Side-chain choices for a minibinder against YtrA

An arginine stands out on one helix of the target, offering hydrogen bonds right beside a patch of hydrophobic side chains. That target is YtrA, an HTH-type transcriptional repressor from Coriobacteriia, and its partner here is an 80-residue minibinder. All structures and outcomes below are model predictions, untested by experiment.

Target sequence: MFETLRVNDASGVPVWIQIRNHMLFLIRSGQLRPGDTLPTVRELAVRLGVNYNTIHKVYQDLETDGLVLSGRGKRSTIADIDREALALPDSPVDAVIGELVRVVRETGMTREDALARIGEALATLED

Starting binder: HDGESPPEGERVQRQIEGILRKLMQIAEQFQAAADRVLARSSSDKARMEADNLIANKIQVENILEVLKEEGEPEARERAQ

Here is the predicted structure of the unmutated complex.
């Protein structure tokens, strides 16, 4: 689930914004659900190769917005949130990802077969 | 009479290609929107709006890159 989170330092966009927006995507798409445990700040910082304080800022920002709960001596978790109460518009990215998942599910192919077909499709599109 | 329909596997492959093309188009739309915002204004608010739009483009690009890497045979073997 966090394997799609990567930082593009050359973009000129602040790293913490990139990370925050990806975490919002995971929440909006249902990949992070209420009660789900987040990586520790240290674990995510190491995975992404970014400063600890950058991740800490993102987690604090999400907590301030009511999306993340900090526990004393525990990992942070996703808050019980209502998507309608957040008034977030549907994301065109989420809609297209949903189409892809639906095609894979309807065809009954395995995860391995789906990834192979996606890889072939991406190779075709780059040509 | 018409030619025959493509085999089911080819039809599914074309569906996947079309869907991935939509993702690529969405990424470019985020870039274009950011460019338009910055063309209108150099304010801090405009900068933040453009940064958020480009962050969304970067997210799409990251998703595509992970899908490309995980689709390679060597990557799938390592994941097992």

The arginine is target R117, which hydrogen-bonds to Q13 and the G9 backbone in binder helix 1. Further along, that helix lies over target V96, L100 and I118, while binder helix 2 runs past target V13, N21, F25 and R6. Each mutant is made from the best design so far, called the parent, and compared with it.

1. In silico, R76L should make little difference to affinity. The helix 2 arginine rests against target E112 and A116, whereas leucine meets target L115 and A116. One neighbor replaces another, apparently an even trade, and the starting design remains the parent.

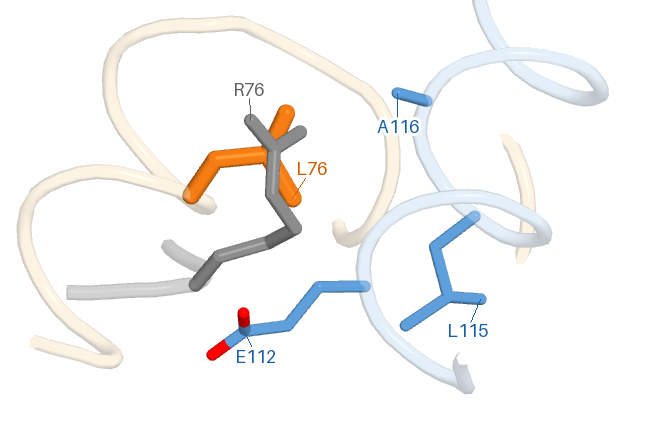
R76L beside target E112, L115 and A116, with the old side chain gray, the new one orange and target residues blue. The close-ups each come from a single predicted structure, whose polar contacts are dashed; the text goes by what most predictions agree on, which may be fewer bonds.

2. Against the parent, N62Y roughly ties on predicted affinity. In helix 2, asparagine lies against target R6 and hydrogen-bonds to its backbone. Tyrosine gives up both contacts and only grazes target H22, which suggests that the hydrogen bond is dispensable.

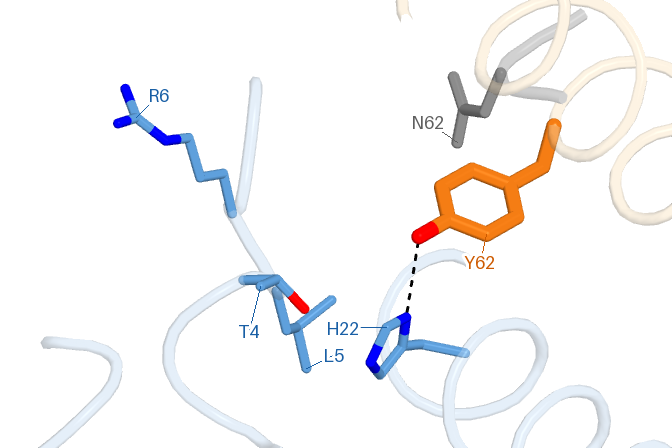
N62Y with target T4, L5, R6 and H22.

3. I19W/N62Y is expected to weaken binding. The helix 1 tryptophan keeps isoleucine's contacts with target E99 and L100 and adds V96, while the tyrosine leaves target R6 for H22. Binder K22 loses its salt bridge to target E99, and binder I26 loses target V96. Since N62Y alone is neutral, tryptophan's bulk is a plausible cause, though it is never tried separately.

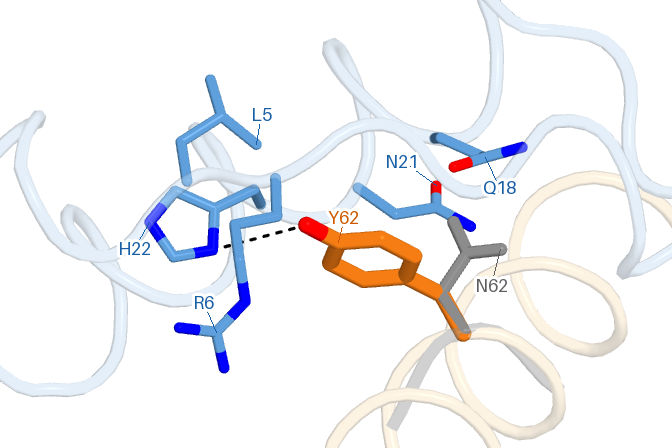
N62Y near target R6, N21 and H22, with the old binder laid onto the new pose.

4. In the model, K22R/I58H should leave affinity about the same. Arginine in helix 1 preserves the salt bridge to target E99 but drops lysine's contact with target V96. In helix 2, isoleucine touches target N8 and Q18, whereas histidine finds no stable partner. A new contact between binder R21 and target L125 may offset some of the loss.

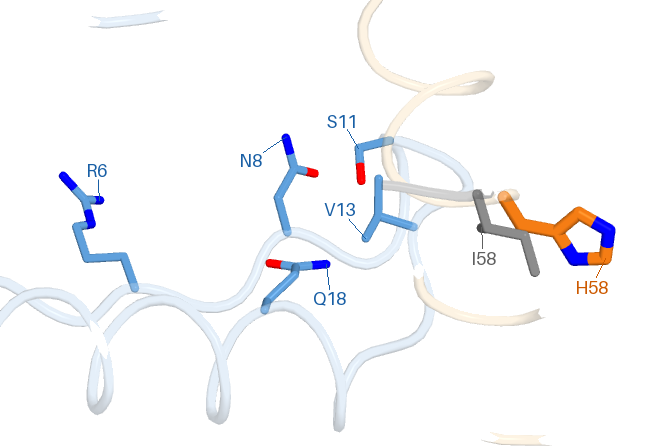
I58H with target N8, V13 and Q18.

5. Compared with the parent, L20W/R76K loses heavily on predicted affinity. L20 in helix 1 nestles against target I118 and L122, and R76 in helix 2 meets target E112 and A116. The mutant cannot be placed reliably, so its contacts are unknown. Because position 76 tolerates leucine, an oversized tryptophan is the likelier problem, but the pair does not prove it.

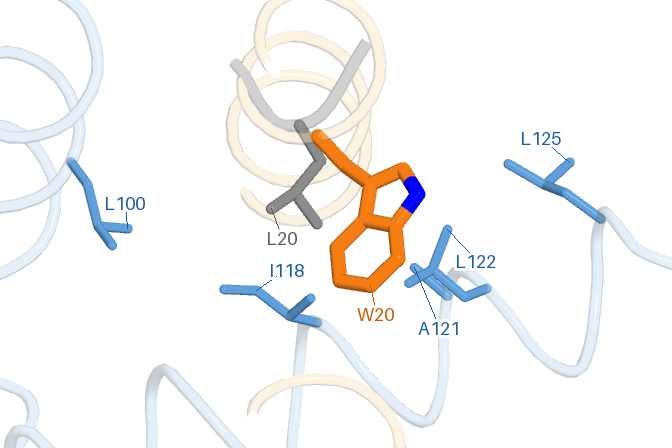
L20W among target L100, I118, A121, L122 and L125.

6. G9E/I26V is expected to leave binding much as it is. Both sit in helix 1. Position 9 bonds to target R117 through its backbone, which glutamate can do as well as glycine. The shorter valine keeps target P92 but no longer reaches V96, and binder Q13 loses one hydrogen bond to target R117, at no evident net cost.

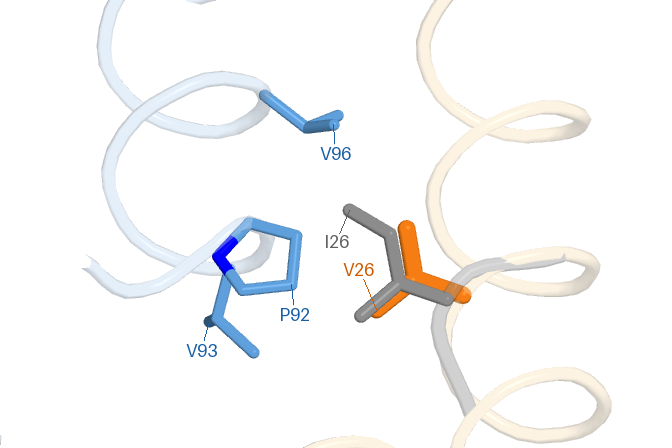
I26V with target P92, V93 and V96.

7. In silico, I54L/E74A should raise affinity for the target. Both are in helix 2, where leucine touches target V13 just as isoleucine does. E74 has no lasting contact, but alanine settles against target L115 and A116, and binder A75 also reaches A116. A small nonpolar side chain probably suits this patch better than a charged one. Binder M48 and N52 also gain contacts, with target W16 and N21 respectively, and neither mutation is tested alone. Both carry forward into the new parent.

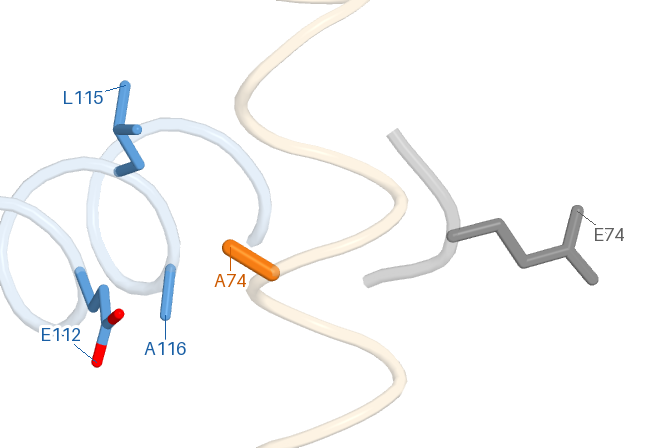
E74A near target E112, L115 and A116, with the old binder laid onto the new pose.

8. Against this new parent, A75R comes out about level on computed affinity. The helix 2 alanine touches target A116 and G119, while arginine touches target G119 and E120. Despite the opposite charges, no salt bridge appears, which may be why the longer side chain adds nothing.

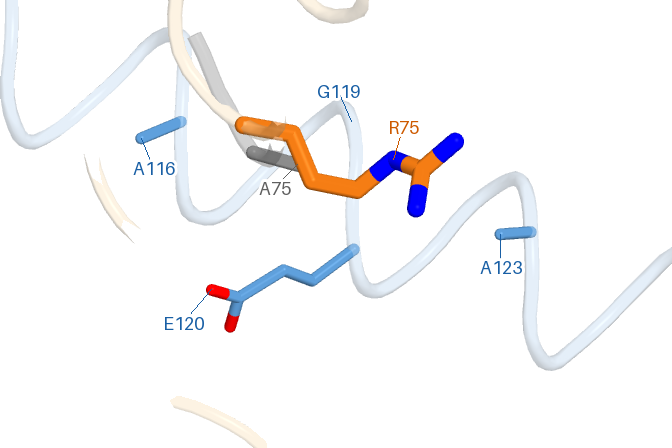
A75R with target A116, G119, E120 and A123.

9. Q13W is expected to weaken binding. This helix 1 glutamine lies against target R117 and hydrogen-bonds to both its side chain and its backbone. Tryptophan instead covers target A121 and T124, and binder E17 shifts from those residues to target L125. The large ring seems a poor substitute for well-matched polar contacts.

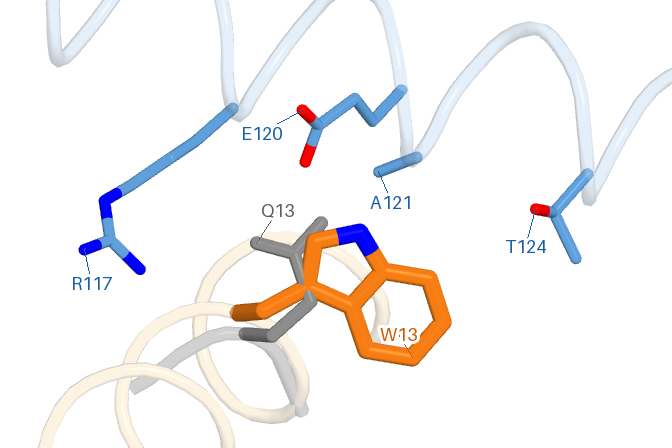
Q13W with target R117, E120, A121 and T124.

10. By calculation, D35E should not appreciably alter affinity. Neither acid holds a contact with the target from this helix 1 position, and the charge is unchanged. Binder F30 moves against target V93, without a clear benefit.

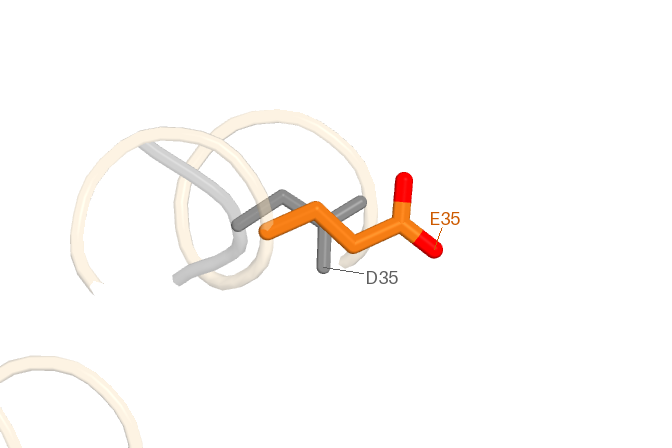
D35E, with no target residue close enough to draw.

11. Set against the parent, E49A essentially ties on modelled affinity. Neither glutamate nor alanine engages the target from this spot in helix 2. Elsewhere, contacts with target V93 and N8 appear and one with target W16 goes. Removing a charge seems to offer little when the replacement has nothing to touch.

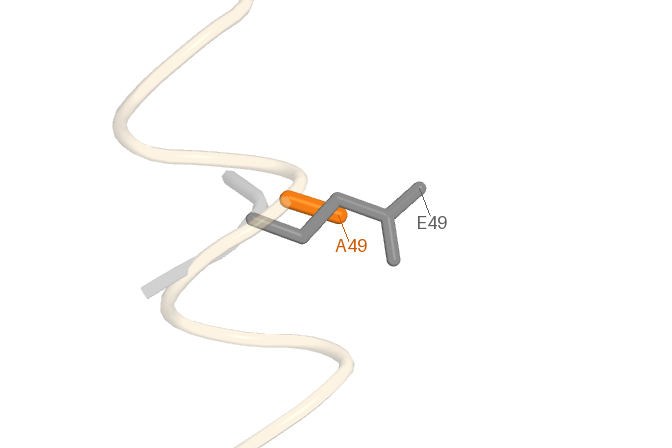
E49A, with no target residue near enough to show.

12. L20N/R21L is expected to weaken binding severely. In the parent's helix 1, L20 contacts target I118 and L122, while R21 only brushes target L125. The model finds no trustworthy arrangement for the mutant. Placing a polar amide against hydrophobic side chains is the likely fault. Both mutants that replace binder L20 fare very poorly, although each carries a second mutation.

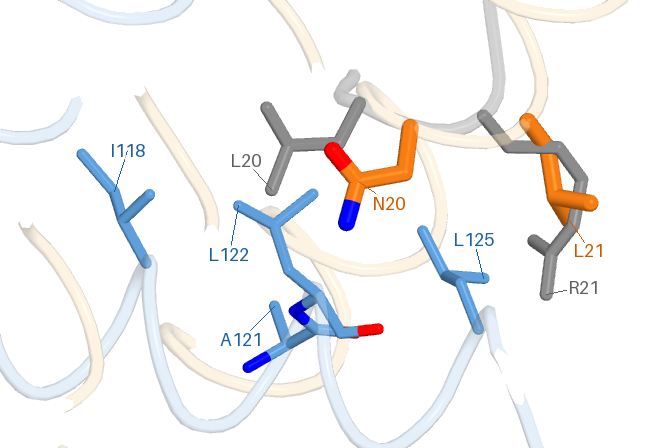
L20N/R21L laid onto the earlier design's pose, beside target I118, A121, L122 and L125.

13. In silico, L67E should lower affinity. Glutamate still reaches target I118 from helix 2, but puts a charge where leucine offers a hydrocarbon surface. Binder A74 loses target L115 and A116, and binder A75 loses A116 too, suggesting that the mismatch loosens the neighboring stretch of helix.

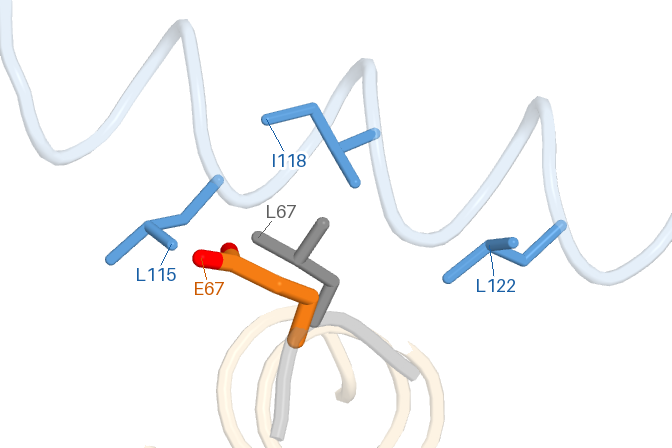
L67E with target L115, I118 and L122.

14. Against the parent, F30V is a near tie on predicted affinity. The helix 1 phenylalanine only skims target V93, and valine makes no persistent contact, so there is probably little to lose. Contacts along helix 2 reshuffle, with binder M48 moving from target W16 to I17.

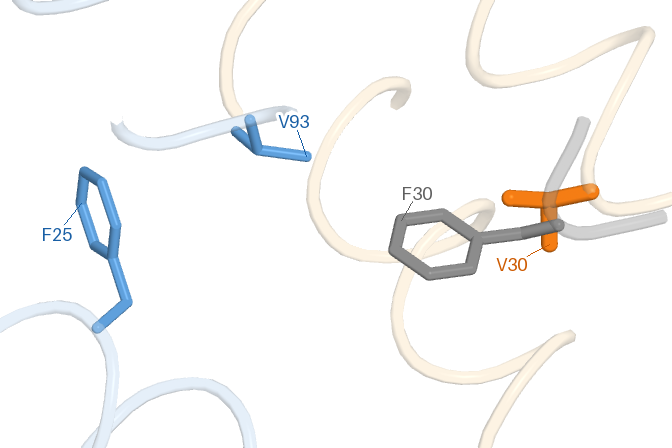
F30V with target F25 and V93.

15. I19Y/I63N is expected to leave binding about unchanged. Tyrosine in helix 1 retains target V96, E99 and L100 and adds V103, while binder K22 loses its salt bridge to target E99. In helix 2, position 63 swaps glancing contacts with target V93 and I97 for an equally faint one with F25. Position 19 can evidently hold an aromatic ring, at least in this pairing.

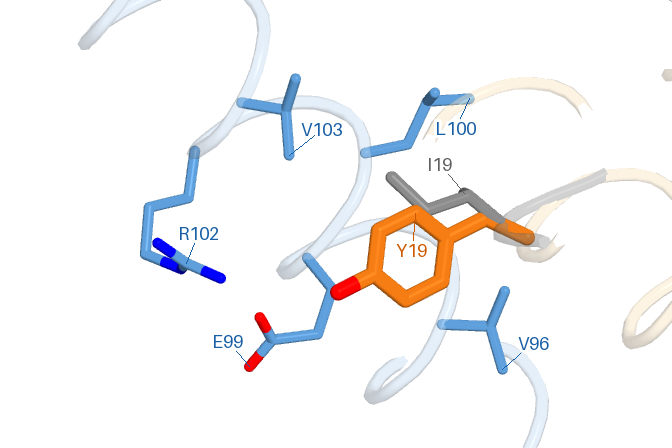
I19Y with target V96, E99, L100 and V103.

16. In the model, I19L should have little effect on affinity. Leucine matches isoleucine in size and hydrophobicity and meets the same target residues, V96, E99 and L100. The salt bridge from binder K22 again disappears without a net penalty, so its loss alone is unlikely to explain mutant 3.

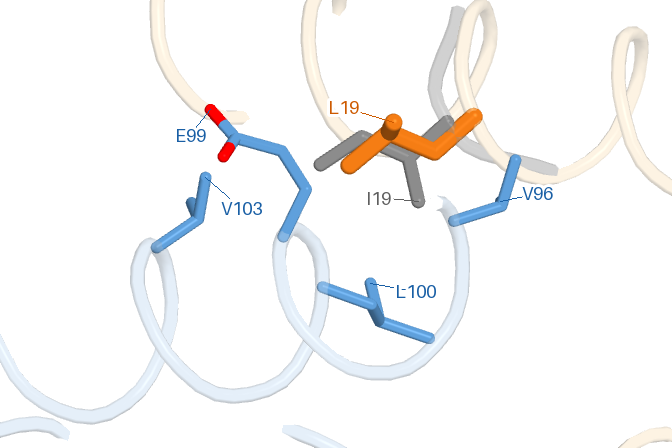
I19L with target V96, E99, L100 and V103.

17. Against the parent, Q59V wins on predicted affinity by a wide margin. The helix 2 glutamine hydrogen-bonds to target H22 and touches F25. Valine gives up that bond and fits against target N21, H22 and F25 together, while binder N52 gains a hydrogen bond to target N21 and binder I58 reaches target N8. A compact nonpolar side chain may let the helix seat better, without the cost of stripping water from an amide. Q59V is carried forward.

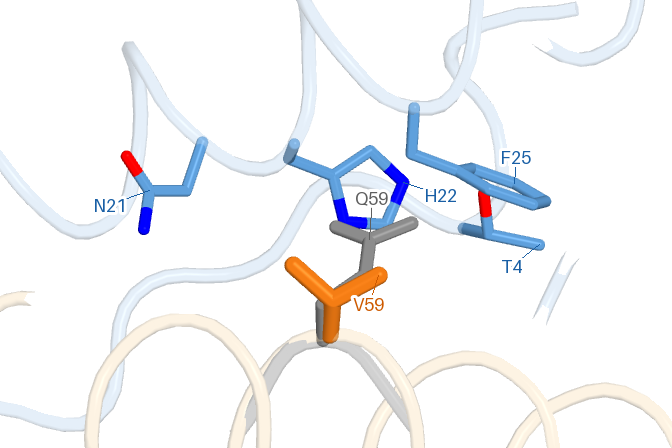
Q59V with target T4, N21, H22 and F25.

The best design overall is I54L/Q59V/E74A. It is predicted to bind far better than the start, and its interface is modelled with confidence.

Final binder: HDGESPPEGERVQRQIEGILRKLMQIAEQFQAAADRVLARSSSDKARMEADNLLANKIVVENILEVLKEEGEPAARERAQ

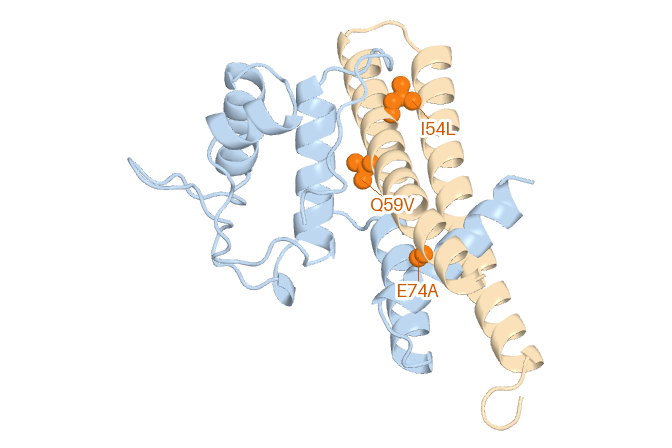
The whole final complex, with the target pale blue, the binder pale orange and the side chains of I54L/Q59V/E74A as orange spheres.

For this target, the predictions favor a hydrophobic center formed by binder I16, L20 and L67 around target I118, with leucine kept at 20 and 67. Beside it, they favor glutamine at binder position 13, hydrogen-bonded to target R117. Along helix 2, they prefer compact nonpolar side chains: valine at 59 against target N21, H22 and F25, and alanine at 74 against target L115 and A116, the latter supported only together with leucine at 54. Binder position 19 accepts isoleucine, leucine or, in the pairing tried, tyrosine, and the single mutations at 30, 35, 49, 62, 75 and 76 matter little.

The predictions argue against an acid at binder position 67 and tryptophan at 13. On the less direct evidence of paired mutations, they also disfavor tryptophan at 19 and, most strongly, tryptophan or asparagine at 20.